Nanobody variants against a luciferase domain-containing protein

The target is a luciferase domain-containing protein from the Terrabacteria group.

Target sequence, possibly a single domain: MDSNGTLADVLLAWEGVTSRPHRFGGIEFRVAGKEIGHLHGDRLFDAPLPRAERDAWIAAGKAEPHHIYPDSGWVSVYLRTKEDEAHAAEIARANYERLRARGMEA

Starting nanobody, numbered sequentially rather than by an antibody scheme: QVQLVESGGGLVQAGGSLRLSCAASRYTFYGGYIAWFRRAPGKEREFVAAIFGFLGPTYYADSVKGRFTISRDHAKNTVSLQMNSLRPEDTAVYYCAINLDADDLSRPENYDYWGQGTRVTVSA

Predicted starting complex, target first:
Amino acid sequence: MDSNGTLADVLLAWEGVTSRPHRFGGIEFRVAGKEIGHLHGDRLFDAPLPRAERDAWIAAGKAEPHHIYPDSGWVSVYLRTKEDEAHAAEIARANYERLRARGMEA
Amino acid sequence: QVQLVESGGGLVQAGGSLRLSCAASRYTFYGGYIAWFRRAPGKEREFVAAIFGFLGPTYYADSVKGRFTISRDHAKNTVSLQMNSLRPEDTAVYYCAINLDADDLSRPENYDYWGQGTRVTVSA
């Protein structure tokens, strides 16, 4: 995401978010020891969601089924426009808040 | 830790209205289900309404559909329950709760954090 650094910059500004290399030159974002999601280059953001949340985001037209594992809890957001990047950031924020709250529980 | 605080309960006559509010600290209502449950005297907690945090799809128990509306205010980080056309059988303590994993929204055991409740009494 360095060439489209707006999304990565947004996520990395959140308290406790770190990144690490993901396969195929991608970038993975994490909080509280868990994955928020990852970028495949500057064109695709993938995120793991609880099944009900996955279904809700897809029904809202803000994400698509995962590009390889469409029956999983994962979603894909194709980063074609700034609106797509905003949708990816919204999904990432939901995961961030959920994972952070779960970490406070322990 | 995440804390939830309900407010807005009280005594109201049948046919009246009340608006409950749930404020969260150390959690932003962005994901998961945020729900209202209620417990009438001598009964188990029952599901009332839920909202998916950011997106806003809403769900209602059949007994309250058309009378209650759940909504949220992102700026205030609150979730509200507007209760219209109240009936004596709506008398209960109302609880706000968060289902972080968005599991079956009707089961209390799937909720990770709970408020202390706010009492609603509907008189005939």
């Amino acid at each position: 995401m360095d060439s489209n650094g707006t999304l990565a910059d947004v996520l990395l500004a959140w308290e406790g978010v770190t990144s690490r290399p993901h396969r195929f030159g991608g970038i993975e974002f994490r909080v509280a020891g868990k994955e928020i999601g990852h970028l495949h280059g500057d064109r695709l953001f993938d995120a793991p969601l609880p099944r009900a949340e996955r279904d809700a985001w897809i029904a809202a037209g803000k994400a698509e089924p995962h590009h390889i594992y469409p029956d999983s809890g994962w979603v894909s957001v194709y980063l074609r426009t700034k609106e797509d990047e905003a949708h990816a950031a919204e999904i990432a924020r939901a995961n961030y808040e959920r994972l952070r709250a779960r970490g406070m529980e322990a | 830790q995440v804390q939830l605080v309900e407010s807005g309960g009280g005594l109201v006559q049948a046919g009246g209205s009340l608006r409950l509010s749930c404020a969260a600290s150390r959690y932003t209502f962005y994901g998961g289900y945020i729900a209202w449950f209620r417990r009438a005297p001598g009964k188990e907690r029952e599901f009332v309404a839920a909202i998916f945090g950011f997106l806003g799809p809403t769900y209602y128990a059949d007994s309250v559909k058309g009378r209650f509306t759940i909504s949220r205010d992102h700026a205030k980080n609150t979730v509200s329950l507007q209760m219209n056309s109240l009936r004596p059988e709506d008398t209960a303590v109302y609880y706000c709760a968060i289902n972080l994993d968005a599991d079956d929204l009707s089961r209390p055991e799937n909720y990770d954090y709970w408020g202390q409740g706010t009492r609603v009494t509907v008189s005939a």

All structures and changes in binding described here are computed predictions, and none has been measured.

1. Thr28Phe + Gly32Lys is predicted to be very harmful relative to the starting nanobody, which stays the template (the best design so far, on which each mutant is built). In CDR1, Thr28 hydrogen-bonds to target Glu97, and the backbone of Gly32 to target Glu53. The mutant cannot be placed reliably on the target. Lysine might seem a good partner for a glutamate, but a backbone lying this close may leave no room for a long side chain.

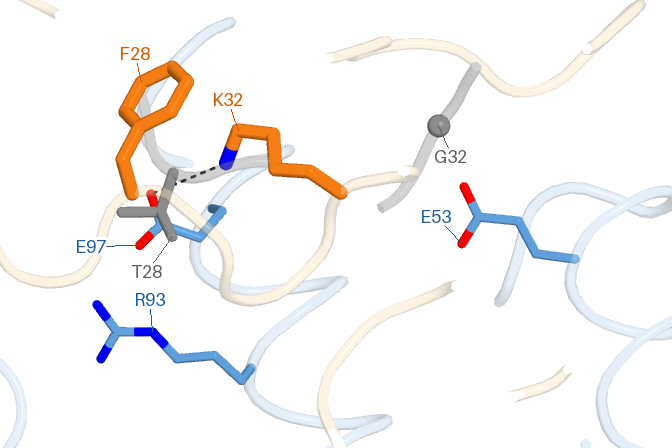
Thr28Phe + Gly32Lys, with old side chains in gray, new ones in orange, and target Glu53, Arg93 and Glu97 in blue. Only one of the repeated predictions is pictured each time, with dashes for its possible hydrogen bonds; the text goes by what most predictions agree on, which may be fewer bonds.

2. Leu55Val + Ala102Leu is predicted to be harmful, and the template is unchanged. Leu55 in CDR2 rests on target Ala56 and Trp57, while Ala102 in CDR3 only grazes target Pro50, Ala52 and Glu53. No dependable binding geometry emerges for the mutant. Valine keeps position 55 hydrophobic, whereas leucine adds bulk at 102 and could crowd the start of the target helix, although this pair does not separate the two effects.

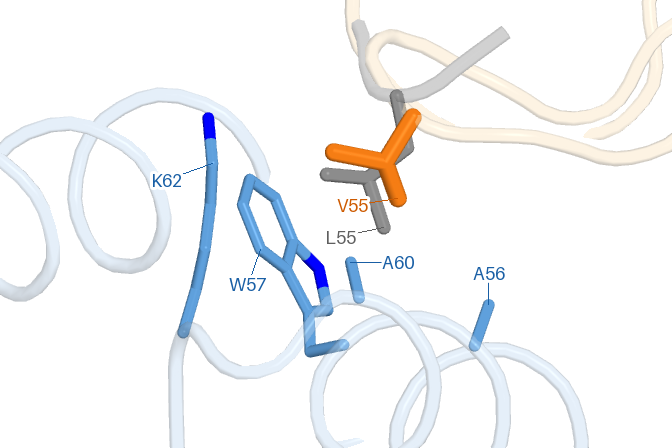
Leu55Val beside target Ala56, Trp57, Ala60 and Lys62.

3. Phe54Asn + Asp112Ala is predicted to be harmless, but brings no gain and is not kept. In CDR2, Asn54 still touches target Trp57 and hydrogen-bonds to target Glu90, which the phenyl ring merely lay against. In CDR3, Ala112 gives up a salt bridge to target Arg102 and touches target Glu105. Elsewhere, Leu55 reaches target Ala60, Tyr113 reaches target Glu105, and Arg26 leaves target Met104. The gains and losses may roughly cancel.

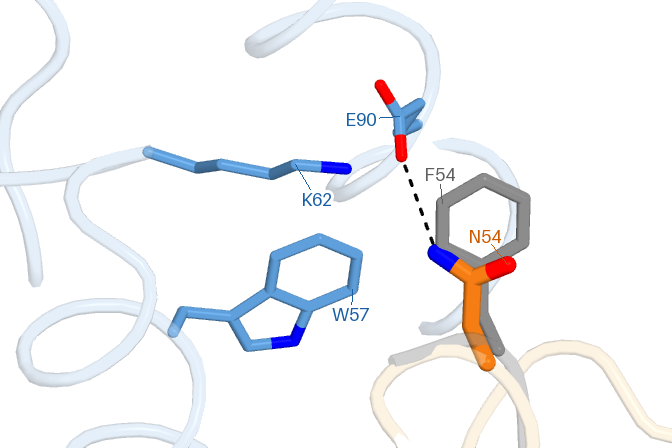
Phe54Asn with target Trp57, Lys62 and Glu90.

4. Gly31Ala + Leu55Val is predicted to be helpful, and this mutant becomes the template. Gly31 in CDR1 hardly reaches target Glu53 and Ala94, but the added methyl group settles against that alanine. Val55 keeps the contacts with target Ala56 and Trp57 and, despite being shorter than leucine, also meets target Ala60 and Lys62. Small hydrophobic groups appear to fit these helical surfaces closely, though either swap could account for the gain.

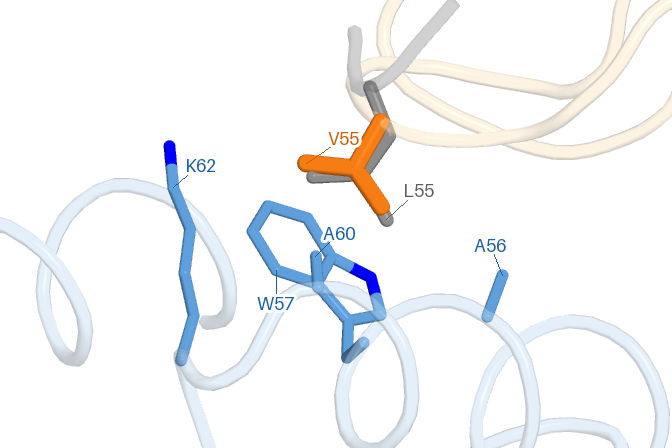
Leu55Val among target Ala56, Trp57, Ala60 and Lys62.

5. With Thr28Tyr + Gly32Arg, the effect is predicted to be very harmful. The template holds target Glu97 through both the side chain and the backbone of Thr28, and target Glu53 through the backbone of Gly32. The mutant finds no convincing position. As in mutant 1, a ring at 28 arrives with a long cation at 32, suggesting that charge attraction cannot make up for added bulk in this stretch of CDR1.

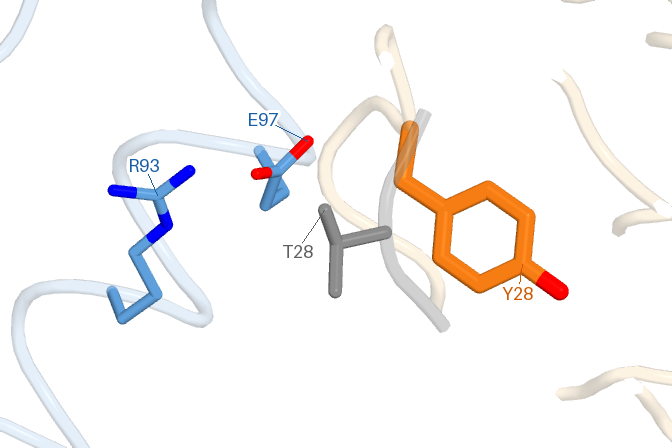
Thr28Tyr laid onto the template's pose, near target Arg93 and Glu97.

6. Leu100Phe + Asp112Arg, both in CDR3, is predicted to be harmful and is dropped. Leu100 lies against target Arg98, Ala101 and Arg102, and the phenyl ring loses the last of these. Asp112 pairs with target Arg102 while sitting near the like charge of target Glu105. Arginine reverses that arrangement, bridging to the glutamate but approaching the target's arginine. One repulsion thus replaces another, which may leave nothing to offset the reduced packing.

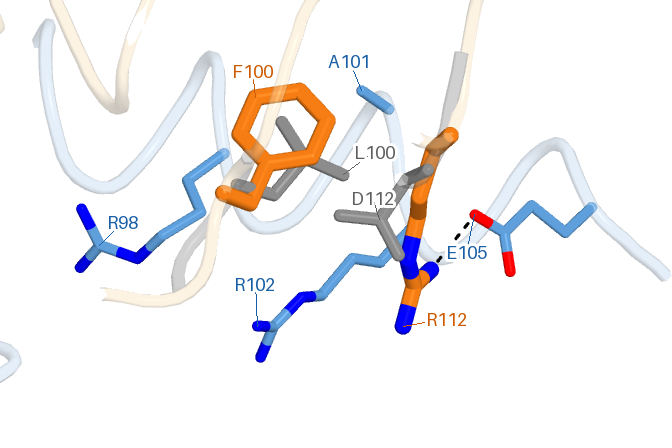
Leu100Phe + Asp112Arg with target Arg98, Ala101, Arg102 and Glu105.

7. The pair Gly56Ala + Asp112Tyr is predicted to be severely harmful. Gly56 in CDR2 has no consistent contact with the target, so any cost there might come from a change in loop shape. Tyrosine at 112 removes the charge that pairs with target Arg102 and adds a large ring. The mutant's placement is too uncertain to show which matters more.

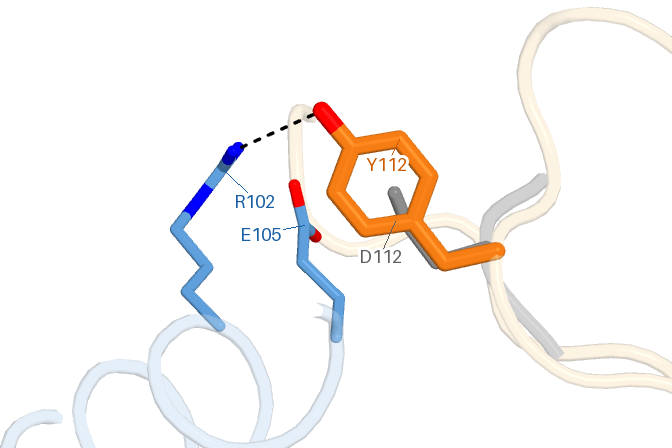
Asp112Tyr next to target Arg102 and Glu105.

8. Arg26Gly + Leu100Tyr is predicted to be very harmful. In the template, Arg26 of CDR1 leans on target Met104, and Leu100 sits among target Arg98, Ala101 and Arg102. The mutant yields no trustworthy complex. Glycine has no side chain to offer the methionine, and a rigid phenol ring may fit poorly where branched leucine lies along the helix.

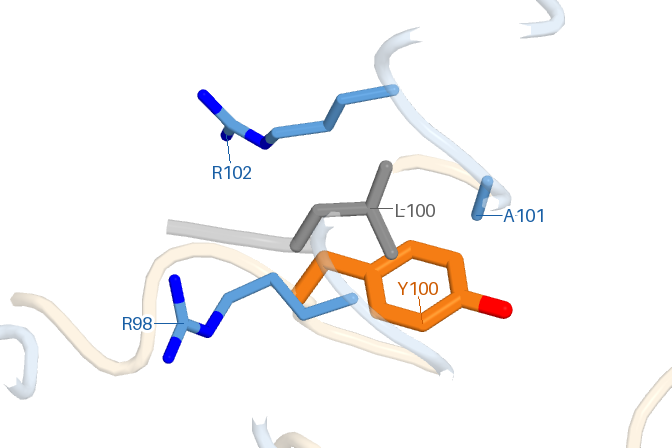
Leu100Tyr against target Arg98, Ala101 and Arg102.

9. For Arg26Ile + Tyr113Phe, the result is predicted to be strongly harmful. Tyr113 in CDR3 hydrogen-bonds to the backbone of target Ala101 and touches target Glu105, and phenylalanine lacks the hydroxyl for that bond. Isoleucine may also be too short to reach target Met104 as Arg26 does. Both explanations are inferences from the template, since the mutant has no well-defined binding mode.

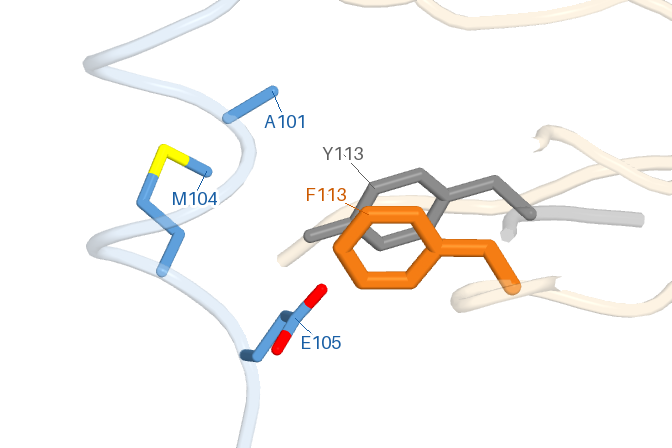
Tyr113Phe with target Ala101, Met104 and Glu105.

10. Leu100Gln + Asp101Glu is predicted to be very harmful. Glutamine puts a polar amide where Leu100 covers target Ala101 and the flanking arginines. Glutamate keeps the charge of Asp101, but its extra methylene could misalign the salt bridge to target Arg102. The new contacts cannot be modelled with confidence, so similar size at one site and equal charge at the other seem insufficient to preserve the fit.

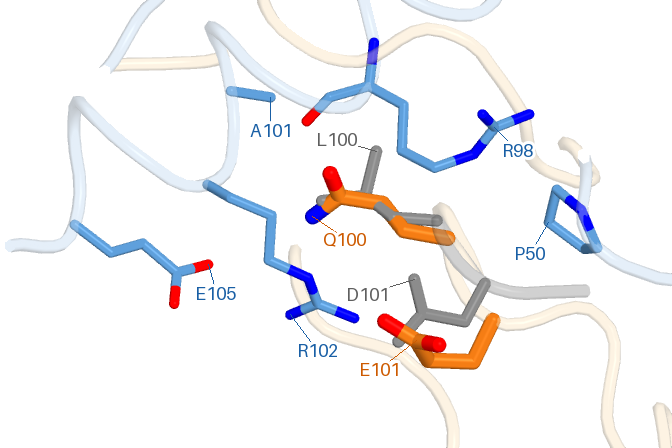
Leu100Gln + Asp101Glu laid onto the template's pose, with target Pro50, Arg98, Ala101, Arg102 and Glu105.

11. Phe54Asn + Tyr113His is predicted to be very helpful, and both swaps join the template. Asn54 stays on target Trp57 but no longer touches target Glu90. His113 trades the hydrogen bond to the backbone of target Ala101 for one to target Glu105, while Thr28 loses its hydrogen bonds to target Glu97. Smaller polar side chains may suit these acidic neighbours, but the contacts do not explain so large a gain. Phe54Asn had a different partner and template in mutant 3, so neither swap can take sole credit.

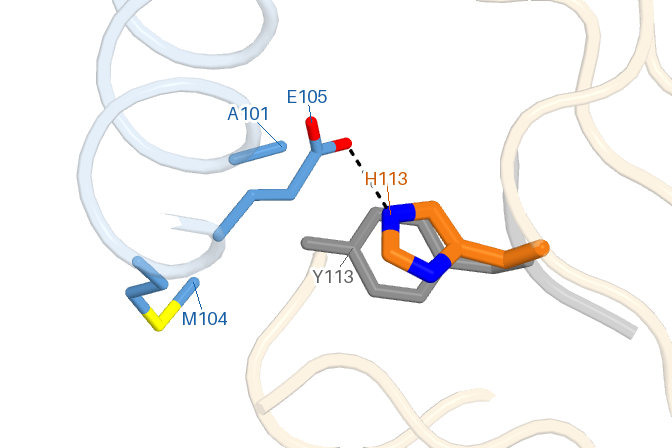
Tyr113His with target Ala101, Met104 and Glu105.

12. Against the new template, Tyr30Thr + Phe52Tyr is predicted to be very harmful. Tyr30 in CDR1 spreads across target Glu90, Arg93, Ala94 and Glu97, a span that threonine is unlikely to cover. Phe52 in CDR2 lies on target Ala52, Glu53 and Ala56, where an added hydroxyl might lack space or a partner. No reliable arrangement of the two proteins is found.

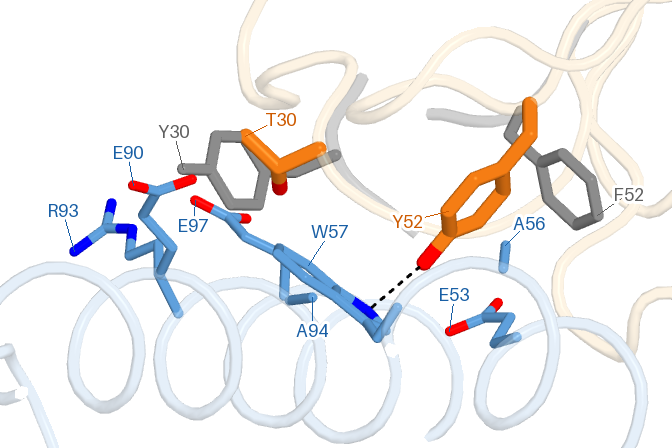
Tyr30Thr + Phe52Tyr among target Glu53, Ala56, Trp57, Glu90, Arg93, Ala94 and Glu97.

13. Arg26His + Val55Pro is predicted to be severely harmful. His26 only brushes target Met104, and Pro55 keeps target Ala56, Trp57 and Ala60 but loses target Lys62. Farther away, Leu100 lifts off target Arg98, while Asn54 gains a hydrogen bond to target Glu90. Looser packing across the CDRs, perhaps partly from proline constraining the backbone, seems to outweigh that new bond.

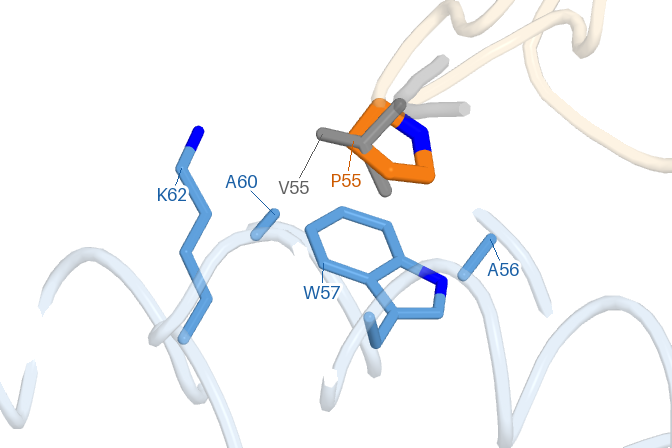
Val55Pro beside target Ala56, Trp57, Ala60 and Lys62.

14. The CDR1 pair Thr28His + Tyr30Trp is predicted to be very harmful. Thr28 and Tyr30 both press on target Glu97, with the tyrosine continuing along the helix to target Glu90. Enlarging both at once may overfill this close approach, even though position 30 stays aromatic. The modelled complex is too uncertain to confirm it.

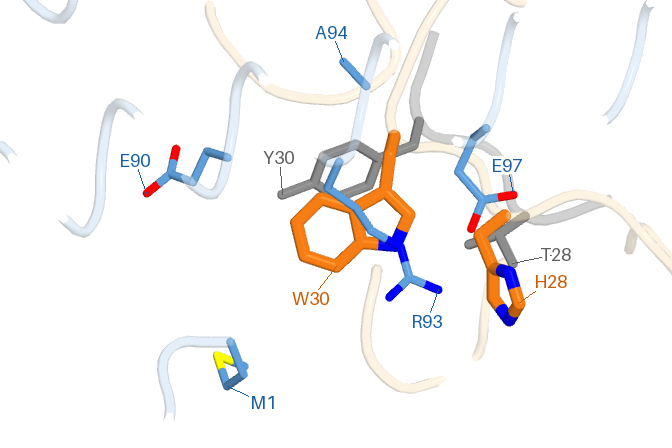
Thr28His + Tyr30Trp with target Glu90, Arg93, Ala94 and Glu97.

15. Ala31Leu + His113Lys is predicted to be strongly harmful. Ala31 now nestles against target Ala94 and Arg98, in a space that may hold little more than a methyl group. Lysine could in principle pair with target Glu105, but its flexible chain may not reproduce the ring packing and hydrogen bond of His113. The mutant does not settle into a credible position.

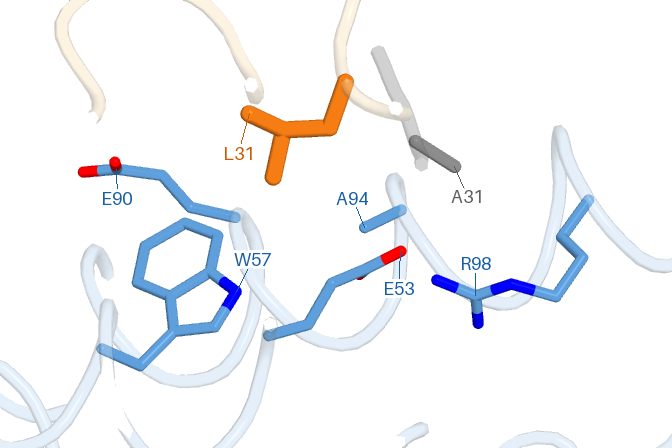
Ala31Leu laid onto the template's pose, amid target Glu53, Trp57, Glu90, Ala94 and Arg98.

16. The change Arg26Phe + Phe52His is predicted to be very harmful. Phe26 scarcely reaches target Met104. His52 hydrogen-bonds to target Glu53 and meets target Trp57, but leaves target Ala52 and Ala56. The binder seems to shift: Asp101 picks up target Pro50 and Ala102 target Ala52, while Tyr30 loses target Glu97. Target Arg98 also loses its contact with binder Ala31 and its backbone hydrogen bond with binder Leu100. The new contacts appear to be a poor exchange for the old.

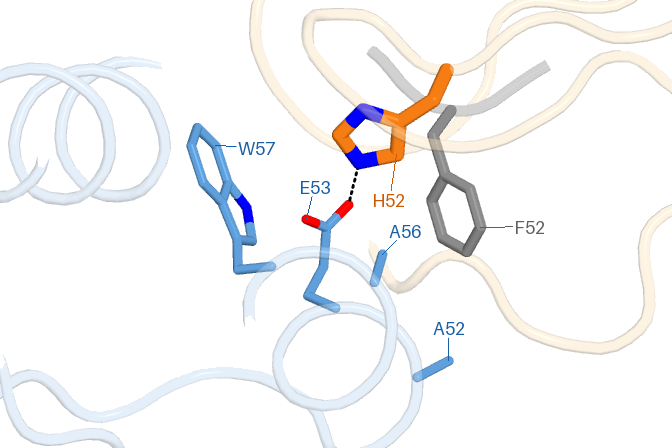
Phe52His with target Ala52, Glu53, Ala56 and Trp57.

17. Arg26Lys + Leu100Phe is predicted to be very harmful, although it conserves charge and hydrophobicity. Arg26 contacts the uncharged target Met104, so its shape may count for more than its charge. Leu100 combines side-chain packing with a backbone hydrogen bond to target Arg98, and a ring could disturb both. The mutant gives no dependable structure in which to check this.

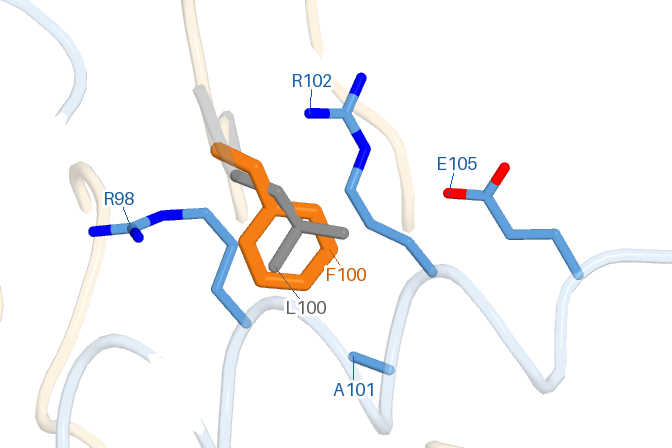
Leu100Phe near target Arg98, Ala101, Arg102 and Glu105.

18. With Leu100Glu + Asp112Tyr, the outcome is predicted to be severely harmful. A glutamate between target Arg98 and Arg102 looks complementary, but Leu100 also covers target Ala101 and probably uses the nonpolar stems of those arginines. Tyrosine at 112 cannot form the salt bridge to target Arg102. How the mutant would sit on the target is unresolved.

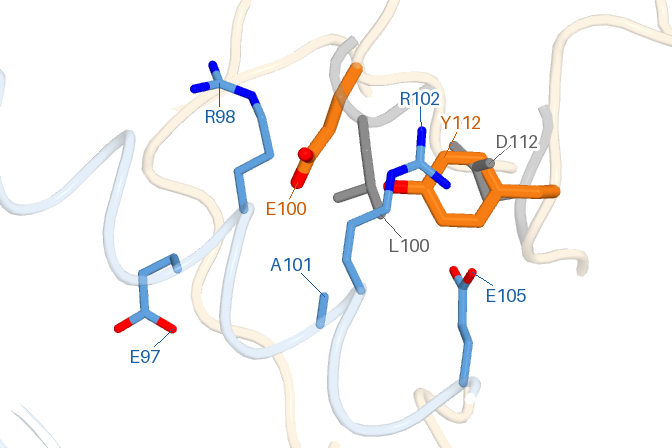
Leu100Glu + Asp112Tyr laid onto the template's pose, with target Glu97, Arg98, Ala101, Arg102 and Glu105.

19. Ala31Gln + Tyr33Phe is predicted to be very harmful, and the template stands. Tyr33 in CDR1 only skims target Ala52, whereas Ala31 fits against target Ala94 and Arg98. Crowding by glutamine would agree with the leucine result in mutant 15. With no secure placement of the mutant, however, a role for the lost tyrosine hydroxyl remains possible.

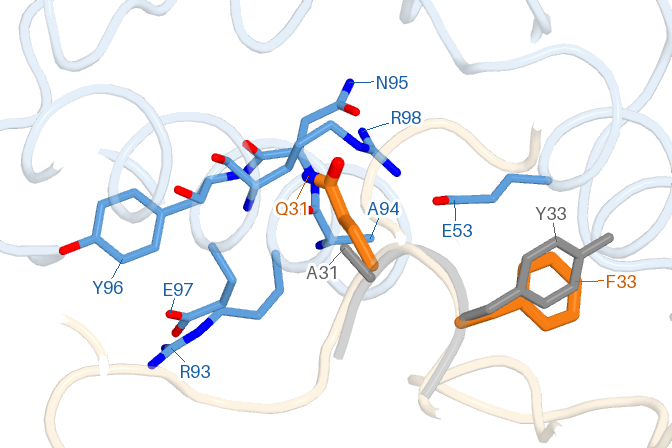
Ala31Gln + Tyr33Phe laid onto the template's pose, with target Glu53 and Arg93 through Arg98.

The best design overall is mutant 11, which carries Gly31Ala + Phe54Asn + Leu55Val + Tyr113His relative to the start. Its predicted binding is far better than that of the starting nanobody, and its interface is modelled with confidence.

Final sequence: QVQLVESGGGLVQAGGSLRLSCAASRYTFYAGYIAWFRRAPGKEREFVAAIFGNVGPTYYADSVKGRFTISRDHAKNTVSLQMNSLRPEDTAVYYCAINLDADDLSRPENYDHWGQGTRVTVSA

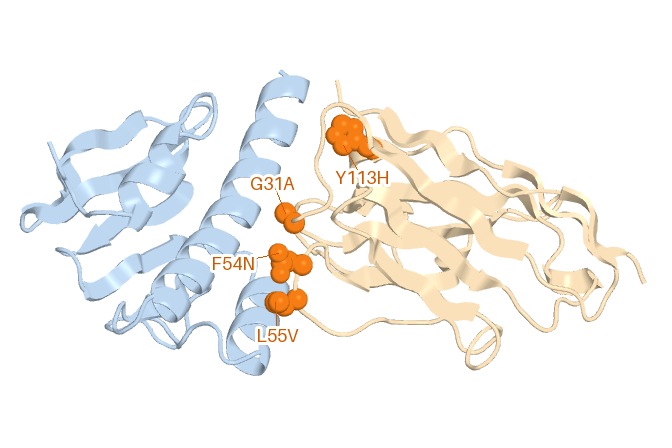
The final complex, with the target in pale blue, the binder in pale orange and the side chains that differ from the start as orange spheres.

The predictions favor a binder that fits closely against two helical stretches of the target. On the stretch from target Ala52 to Ala60, they favor glycine at binder position 32, whose backbone bonds to target Glu53, and phenylalanine at 52. Beside these, a small polar asparagine at 54 and a compact hydrophobic valine at 55 lie against target Trp57.

Along the stretch from target Glu90 to Glu105, the favored CDR1 has arginine at 26, tyrosine at 30, and small residues at 28 and 31, namely threonine and alanine. Binder Tyr27 and framework Val2 also touch this helix but are never varied. In CDR3, the predictions favor aliphatic leucine at 100, aspartates at 101 and 112 facing target Arg102, and histidine at 113 to hydrogen-bond with target Glu105. The charge at 112 may be dispensable, since alanine there is tolerated alongside Phe54Asn.

The predictions disfavor bulky side chains at binder positions 28, 31 and 32, rings or polar groups at 100, arginine or tyrosine at 112, and the replacements tried at 26, 30 and 52. Because every mutant carries two swaps, these preferences are inferred from pairs. Taken together, they suggest preserving the close fit before adding a charge or hydrogen bond that looks complementary.